The target was a multiubiquitin domain-containing protein from Actinomycetota, possibly a single domain of it.

Target sequence: MAIESQAVPATREKDKEYAIVVNAQSFTVTTREVTFGQIVKLAFGAEVDDPDKTFTITYRKSDDARHDGTLVEGGTVKVKNGTVFNVTSTTRS

Starting nanobody binder, numbered sequentially along the chain: QVQLQESGGGSVQAGGSLKLSCAASGRTFSELDIGWFRQAPGQDREFVATIFSDGVAMYADSVKGRFTISRDNAKNTGYLQMNSLKPEDTAVYYCAAESEKRGGIYIGYSYWGQGTQVTVSS

In silico complex, binder last:
Amino acid sequence: MAIESQAVPATREKDKEYAIVVNAQSFTVTTREVTFGQIVKLAFGAEVDDPDKTFTITYRKSDDARHDGTLVEGGTVKVKNGTVFNVTSTTRS
Amino acid sequence: QVQLQESGGGSVQAGGSLKLSCAASGRTFSELDIGWFRQAPGQDREFVATIFSDGVAMYADSVKGRFTISRDNAKNTGYLQMNSLKPEDTAVYYCAAESEKRGGIYIGYSYWGQGTQVTVSS
């Protein structure tokens, strides 16, 4: 009877971990592709939600064919170690 | 609509381990992104780790290699395994949850637990 490992579904493999930077803070992610919402959560997830906020994300040193660009809602970015994101929020006054 | 309850906190000596649990009720857990945050007295709340509904995990640099976030959707529970604990890890740990796609554009965490105390003594 196999009982033990089912409660620990950790898939930590070094080939699937990437060191990225978001707003000058370092994070480790377990996916090659990151989404708009994921990056916003890294940048601002500790803050209280504000439905009037909008976000702009730029990136550099990605693993996409175009290494730099803008990450839009609904899009993804292929990351590598050292990929950098900058996230800016705007609140309508 | 979603209620979260943390458990597994306590006191340990430096170098020790603890495993926190975050039990969710009120919605299908598999649709939630689960985050862990911590707050020491007099300090701002700090991001620790998040696990998204698809199983992707992300960690603050300060806990990389020591903490592991996971989830068991069959039990509606998220976990934070904390190894090699340091006195600097002393804080109240909060579980947070949100659906990235619930009703539109909210991207943060709307649901928070009441917290569980972790104390690491030297």

All structures and effects on binding were computed by prediction, and none was measured.

## Round 1

F52W/A57W/Y106I lowered predicted affinity sharply, and the starting sequence remained the working design. In the binder's CDR2, Phe52 had rested against target Gln38 and Lys41, and Ala57 had hydrogen-bonded through its backbone to target Thr30. CDR3 Tyr106 had contacted target Asp49. The tryptophans may have crowded CDR2, but the variant could not be placed reliably, so the cause remained uncertain.

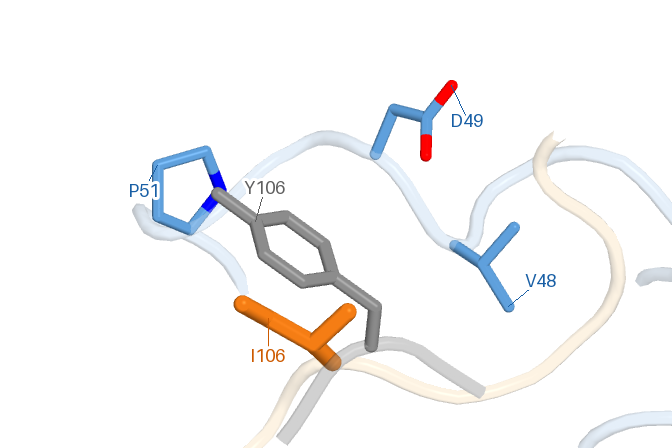
Y106I near target Val48, Asp49 and Pro51, with the old side chain gray, the new one orange and target residues blue. These views use one predicted model apiece and draw its polar contacts as dashes; the text goes by what most predictions agree on, which may be fewer bonds.

## Round 2

With S99Y/S110T, predicted affinity rose, and both CDR3 mutations were carried forward. Binder Ser99 had lacked a consistent partner, whereas Tyr99 formed a backbone hydrogen bond with target Lys41. Binder Thr110 lost the serine's bond to target Asp49. Elsewhere, binder Asp33, Met58 and Tyr106 gained packing against target Lys41, Val34 and Phe36, respectively, suggesting a better-seated interface overall.

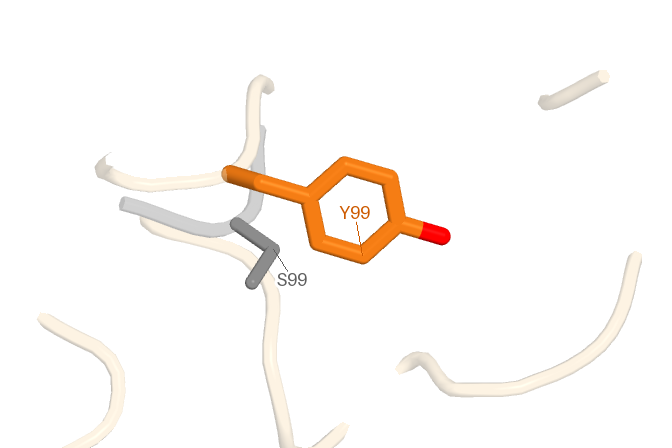
S99Y, with no target residue near enough to be drawn.

## Round 3

I105R/Y106L/I107E caused a large decrease in predicted affinity and was discarded. The binder moved on the target, and its Arg105 only grazed the region around target Pro51, where isoleucine had packed. Binder Leu106 exchanged the tyrosine's contacts with target Phe36, Gly37 and Glu73 for one with Lys41. Binder Glu107 formed a salt bridge with target Lys53 but lay near target Glu47 and Asp49, whose repulsion may have outweighed it.

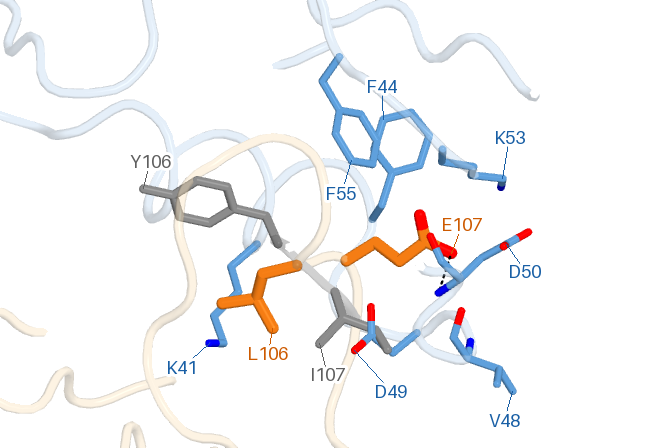
I107E and Y106L among target Lys41, Phe44, Asp49, Lys53 and Phe55.

## Round 4

Predicted affinity fell steeply with D54Q/M58I/I107E, which was not kept. No reliable complex emerged. Binder Asp54 had hydrogen-bonded to target Gln38, and binder Met58 had lain against target Val29, Val34, Gln38 and Leu42. A shorter, branched isoleucine may not span that largely nonpolar patch, although the glutamate replacing binder Ile107 beside target Asp49 could also have been responsible.

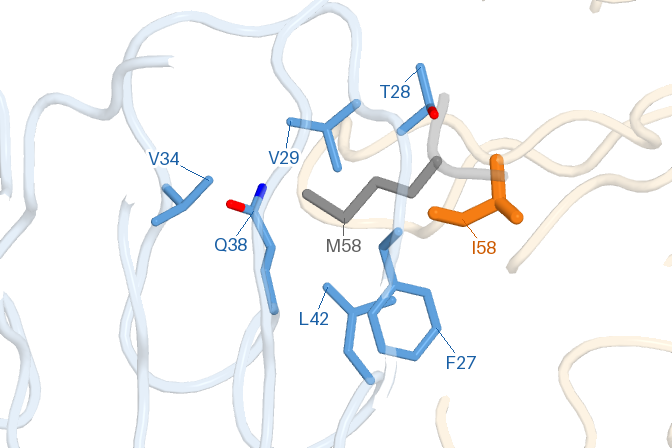
M58I with target Phe27, Val29, Val34, Gln38 and Leu42.

## Round 5

E98D/I107G increased predicted affinity and entered the working design. Binder Gly107 gave up the isoleucine's backbone bond to target Lys41 and its packing against target Asp49. Binder Asp98 sat near the similarly charged Asp49, whereas Glu98 had only brushed target Lys41. These contacts did not explain the gain. Glycine may have let CDR3 relax, as binder Thr110 now hydrogen-bonded to target Asp49.

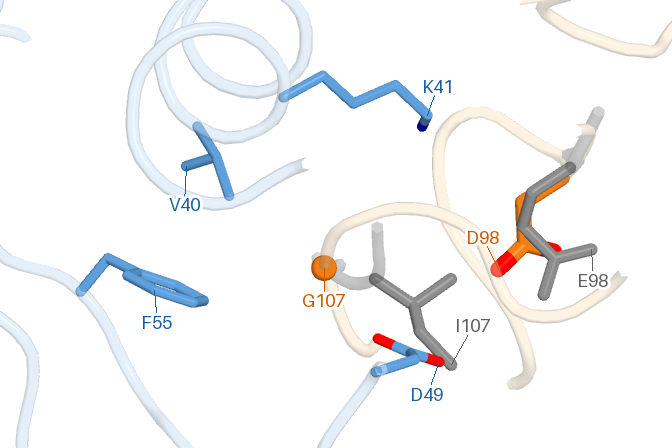
I107G and E98D with target Val40, Lys41, Asp49 and Phe55.

## Round 6

G107V/G108D brought a large fall in predicted affinity, so both glycines stayed. Binder Val107 added backbone bonds to target Lys41 and Asp49, and binder Asp108 bonded to the backbone of target Gly45, but binder Thr110 lost its bond to Asp49. The added contacts may not have compensated for restricting the loop and introducing a carboxylate near acidic and nonpolar target residues.

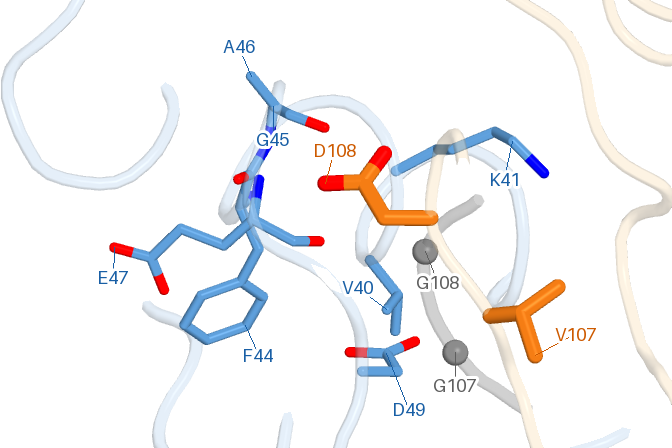
G108D and G107V beside target Val40, Lys41, Phe44, Gly45, Glu47 and Asp49.

## Round 7

For Y106F/G108D, predicted affinity decreased greatly, and the working design was unchanged. Binder Tyr106 had rested against target Phe36, Gly37 and Glu73, and binder Gly108 had made a backbone bond to target Asp49. The variant's position was too uncertain to assign new contacts. Its shared mutation with round 6 suggested that aspartate suited position 108 poorly, without isolating that effect.

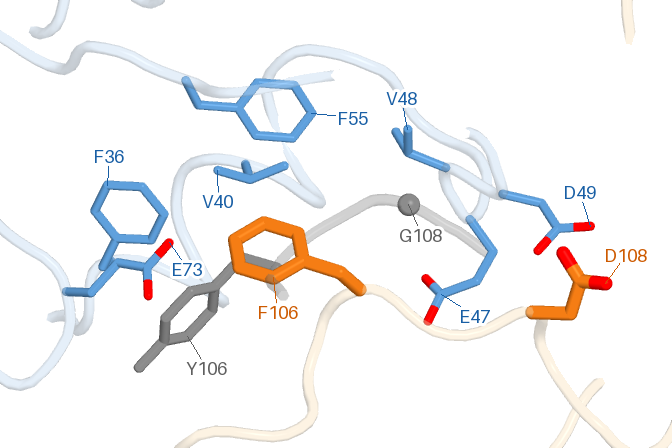
Y106F and G108D with target Phe36, Val40, Glu47, Asp49, Phe55 and Glu73.

## Round 8

A57H/I105M reduced predicted affinity and was set aside. Binder His57 preserved the backbone bonds to target Thr30 and added packing there, while binder Met105, like the isoleucine, scarcely reached the target. The losses lay elsewhere: binder Asp33 and Phe52 no longer packed against target Lys41, and binder Asp54 released target Gln38. A salt bridge from binder Asp98 to target Lys41 apparently did not compensate.

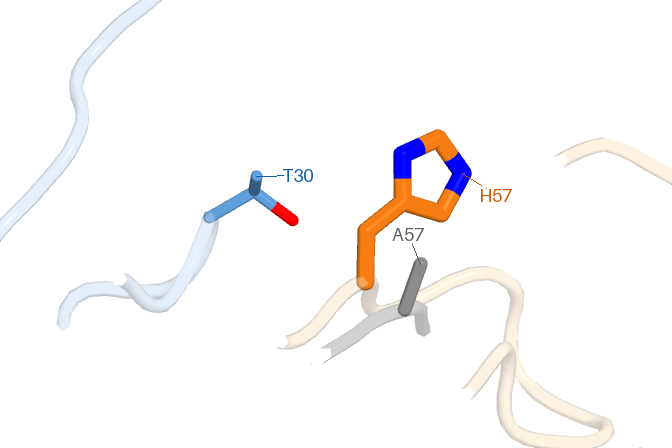
A57H beside target Thr30.

## Round 9

Predicted affinity dropped far below that of the working design with D33S/Y109K, which was discarded. In CDR1, binder Ser33 replaced a salt bridge to target Lys41 with a hydrogen bond. Binder Lys109 lost the tyrosine's packing against target Lys41 and Gly45, and the binder shifted. Target Lys41 therefore seemed to favor an acidic partner for its amine and an aromatic one for its aliphatic stem.

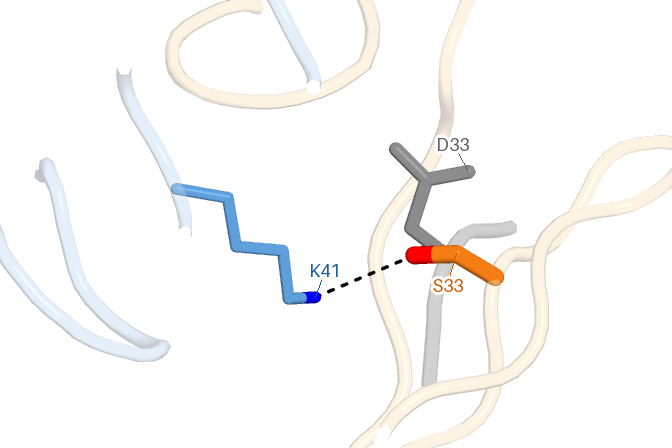
D33S beside target Lys41.

## Round 10

Y59I/Y106F led to a decrease in predicted affinity, and both tyrosines were retained. Binder Ile59 kept the backbone pairing with target Thr28. Binder Phe106, however, moved from target Phe36, Gly37 and Glu73 to Asp49, Asp50 and Pro51, and binder Asp54 and Tyr99 lost their hydrogen bonds. The hydroxyl of Tyr106 may have helped hold its ring in place.

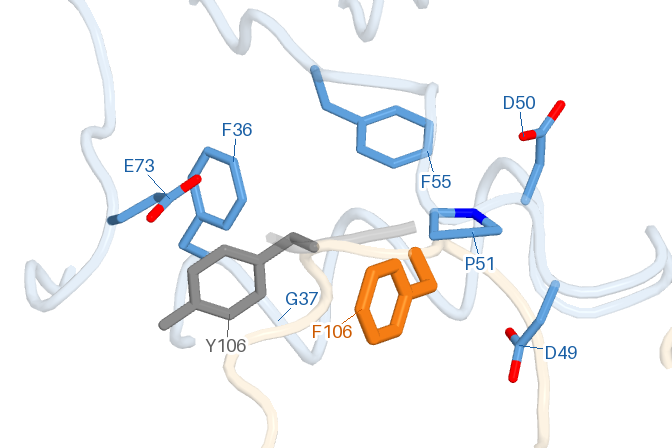
Y106F with target Phe36, Gly37, Asp49, Asp50, Pro51 and Glu73.

## Round 11

After D54F/Y106L, predicted affinity fell by a wide margin, and neither mutation was kept. The binder adopted another orientation. Its Phe54 lost the aspartate's bond to target Gln38 and lay against target Val29, Thr31, Gln38 and Leu42, the region previously served by binder Val56 and Met58. Binder Leu106 moved to target Ala46. The new hydrophobic contacts thus appeared to replace the earlier arrangement instead of reinforcing it.

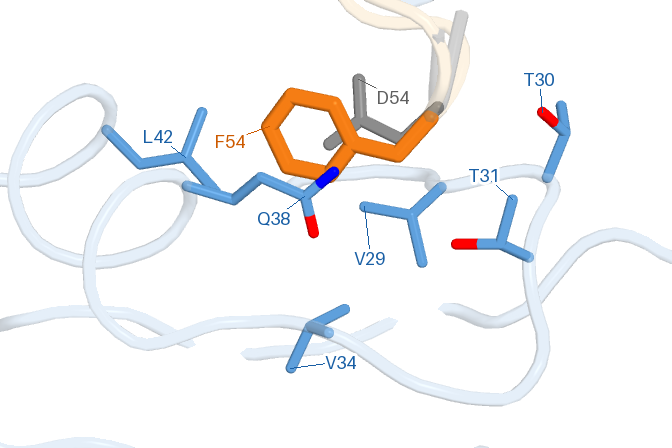
D54F with target Val29, Thr30, Thr31, Gln38 and Leu42, the previous binder superimposed on the new pose.

## Round 12

F52H/G107I decreased predicted affinity sharply and was dropped. No dependable binding mode was found. The smaller, more polar histidine may have replaced binder Phe52 poorly against target Gln38 and Lys41. Restoring binder Ile107 also removed the glycine introduced in round 5, and the two effects could not be separated.

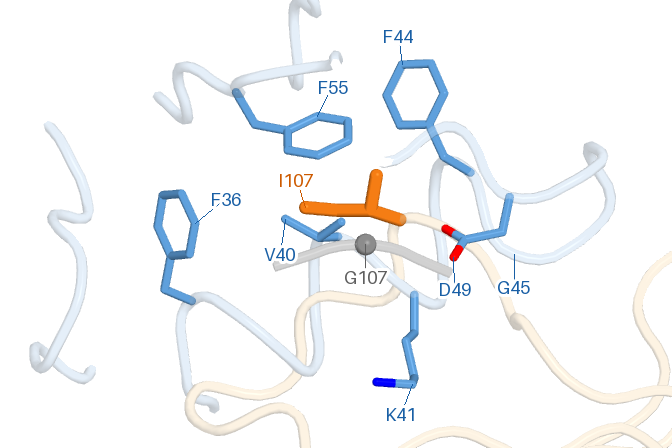
G107I near target Val40, Lys41, Asp49 and Phe55, the variant superimposed on the earlier design's pose.

## Round 13

A57M/G108L/T110S raised predicted affinity and became the working design. Binder Leu108 kept the glycine's backbone bond to target Asp49 while adding packing against target Val40, Phe44, Glu47, Asp49 and Phe55. Covering this partly hydrophobic patch was a plausible source of the gain, though it was not isolated. Binder Met57 added packing against target Thr30, Ser110 kept the bond to target Asp49, and Tyr106 gained a bond to the backbone of target Gly74.

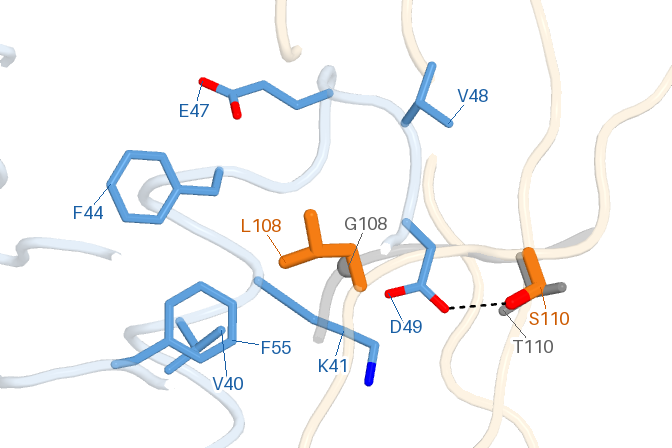
G108L and T110S with target Val40, Phe44, Glu47, Asp49 and Phe55.

## Round 14

Predicted affinity fell with R102G/L108Y, and the variant was not pursued. Binder position 102 had no lasting contact as either residue. Binder Tyr108 lay against target Val48, Asp49, Asp50 and Phe55, losing the leucine's contacts with Val40 and Phe44 and its backbone bond to Asp49. The ring was probably too large for the site that leucine occupied.

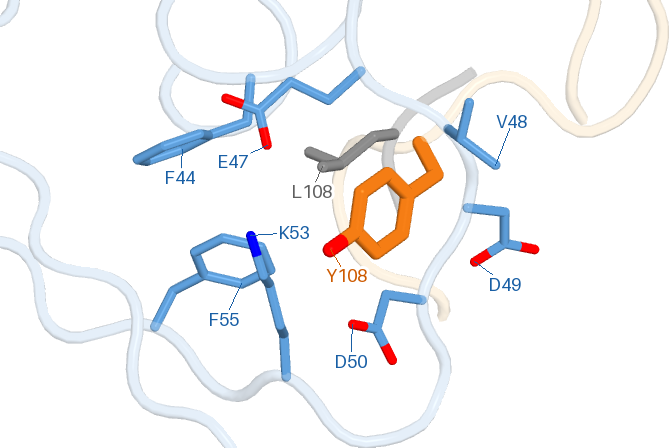
L108Y among target Phe44, Glu47, Val48, Asp49, Asp50 and Phe55.

## Round 15

G107W/Y109H lowered predicted affinity, leaving the working design as it was. Despite its size, binder Trp107 only skimmed target Asp49. Binder His109 lost the tyrosine's packing against target Lys41 and Gly45, as lysine had in round 9. Contacts from binder Asp33, Asp54 and Met58 were also lost, suggesting that the disturbance spread beyond CDR3.

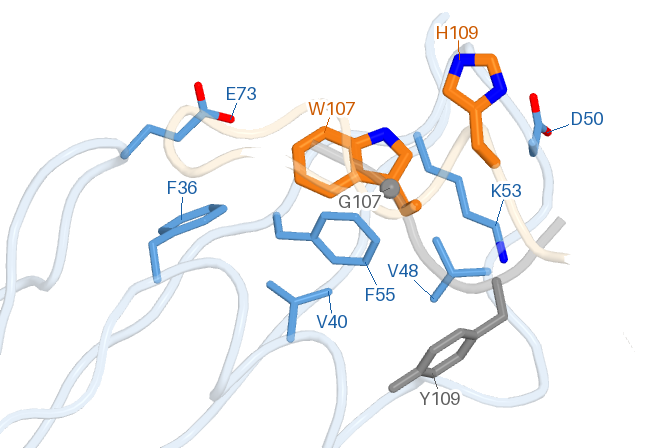
G107W and Y109H with target Phe36, Val40, Val48, Asp50, Lys53 and Phe55.

## Round 16

With M57A/L108G/S110A, predicted affinity decreased, and the mutations were discarded. Binder Ala57 and Gly108 retained backbone bonds but lost the packing against target Thr30 and the patch formed by target Val40, Phe44 and Phe55. Binder Ala110 had no hydroxyl to bond to target Asp49. The result was consistent with a useful contribution from the side chains installed in round 13.

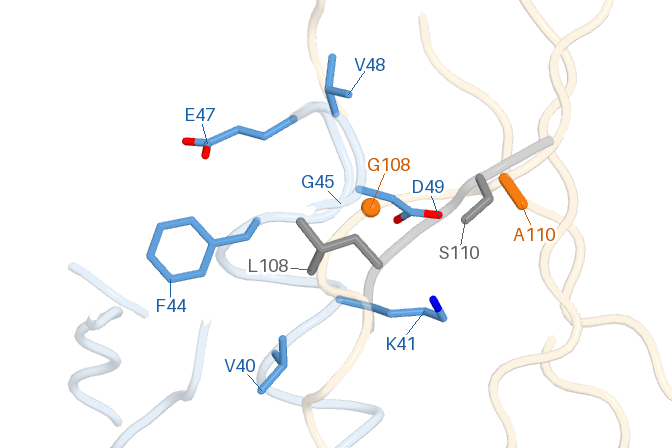
L108G and S110A with target Val40, Lys41, Phe44, Glu47 and Asp49.

## Round 17

V56E/Y59D produced a steep fall in predicted affinity and was not adopted. The variant could not be positioned with confidence. Binder Val56 had packed against target Thr31, and binder Tyr59 had paired through its backbone with target Thr28. Added negative charge may have disturbed this stretch of CDR2, particularly with target Glu33 nearby.

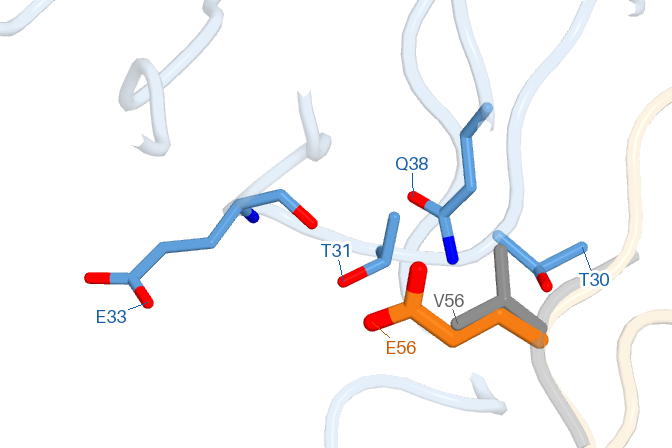
V56E near target Thr30, Thr31, Glu33 and Gln38, the variant superimposed on the earlier design's pose.

## Round 18

M57A/L108G/S110D greatly reduced predicted affinity and was not kept. The packing of binder Met57 and Leu108 was again lost, and binder Asp110 placed a negative charge beside target Asp49, where serine had made a hydrogen bond. This variant differed from that of round 16 only at position 110, so its larger decrease pointed to the aspartate, probably through charge repulsion.

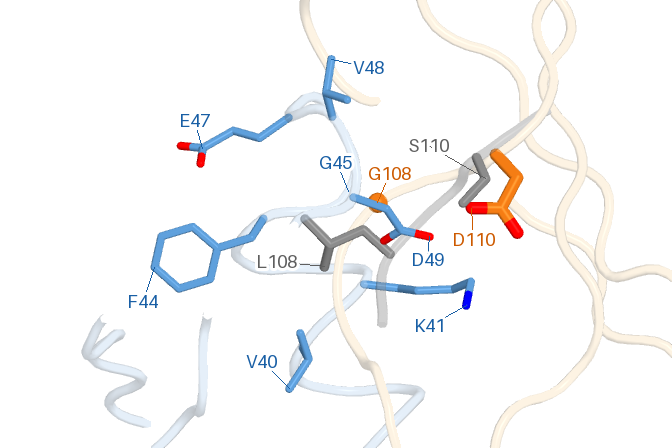
L108G and S110D with target Val40, Lys41, Phe44, Glu47 and Asp49.

## Round 19

Predicted affinity decreased with D98Y/Y99V, and the working design stood. Binder Tyr98 removed a negative charge near target Asp49, packed against target Lys41 and Gly45, and bonded to the Gly45 backbone. However, binder Val99 lost the backbone bond to target Lys41, and binder Asp54, Glu100 and Tyr106 lost contacts with target Gln38, Gly37 and Gly74, respectively. Tyr99 may have helped to organize CDR3.

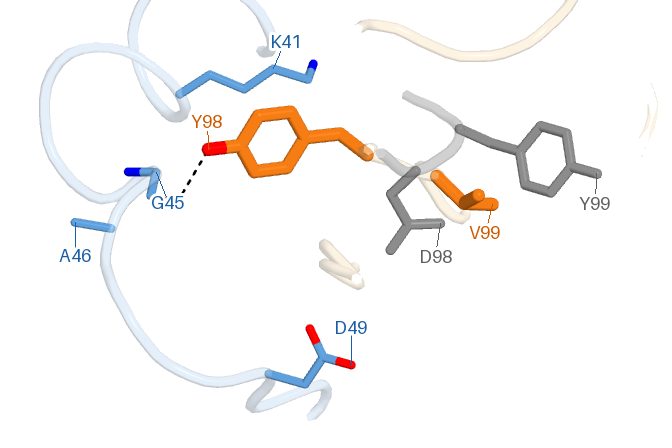
D98Y and Y99V with target Lys41, Gly45, Ala46 and Asp49.

## Final design

The best design came from round 13 and carried A57M/E98D/S99Y/I107G/G108L relative to the start, with position 110 returned to serine. Its predicted affinity was far higher than that of the starting nanobody, and its interface was modelled with confidence.

Final sequence: QVQLQESGGGSVQAGGSLKLSCAASGRTFSELDIGWFRQAPGQDREFVATIFSDGVMMYADSVKGRFTISRDNAKNTGYLQMNSLKPEDTAVYYCAADYEKRGGIYGLYSYWGQGTQVTVSS

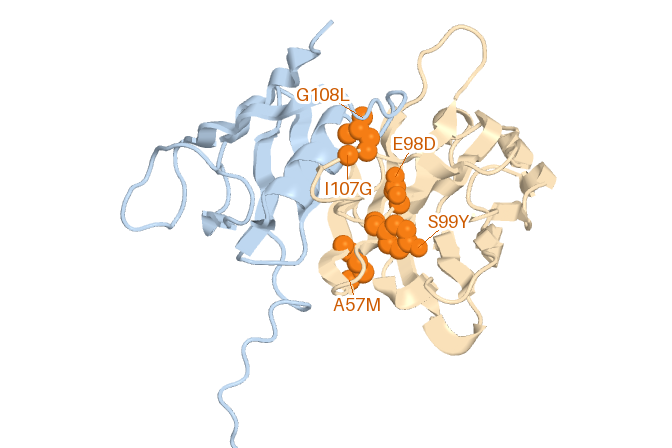
The final complex, with the target pale blue, the binder pale orange and side chains differing from the start shown as orange spheres.

## What the predictions favored

Along the target's Ser26 to Thr30 segment, the predictions favored backbone pairing with binder Met57, Tyr59 and Asp61. Nonpolar side chains supported it, with binder Met58 against target Val29, Val34 and Leu42, and framework Phe47 against target Phe27 and Leu42. On the target helix, Lys41 was best served by acidic binder Asp33, aromatic Phe52 and Tyr109, and the backbone of Tyr99, while target Gln38 took a hydrogen bond from binder Asp54.

Elsewhere in CDR3, the predictions favored tyrosine at binder position 106 against target Phe36 and Gly37, glycine at 107, leucine at 108 against target Val40, Phe44 and Phe55, and a small hydroxyl side chain at 110 for target Asp49. They disfavored new acidic residues at binder positions 107, 108 and 110, replacement of Tyr106 or Tyr109, and bulky aromatics at 107 or 108. Because mutations were made in groups, most of these preferences were inferred, and the case against Asp110 was the most direct.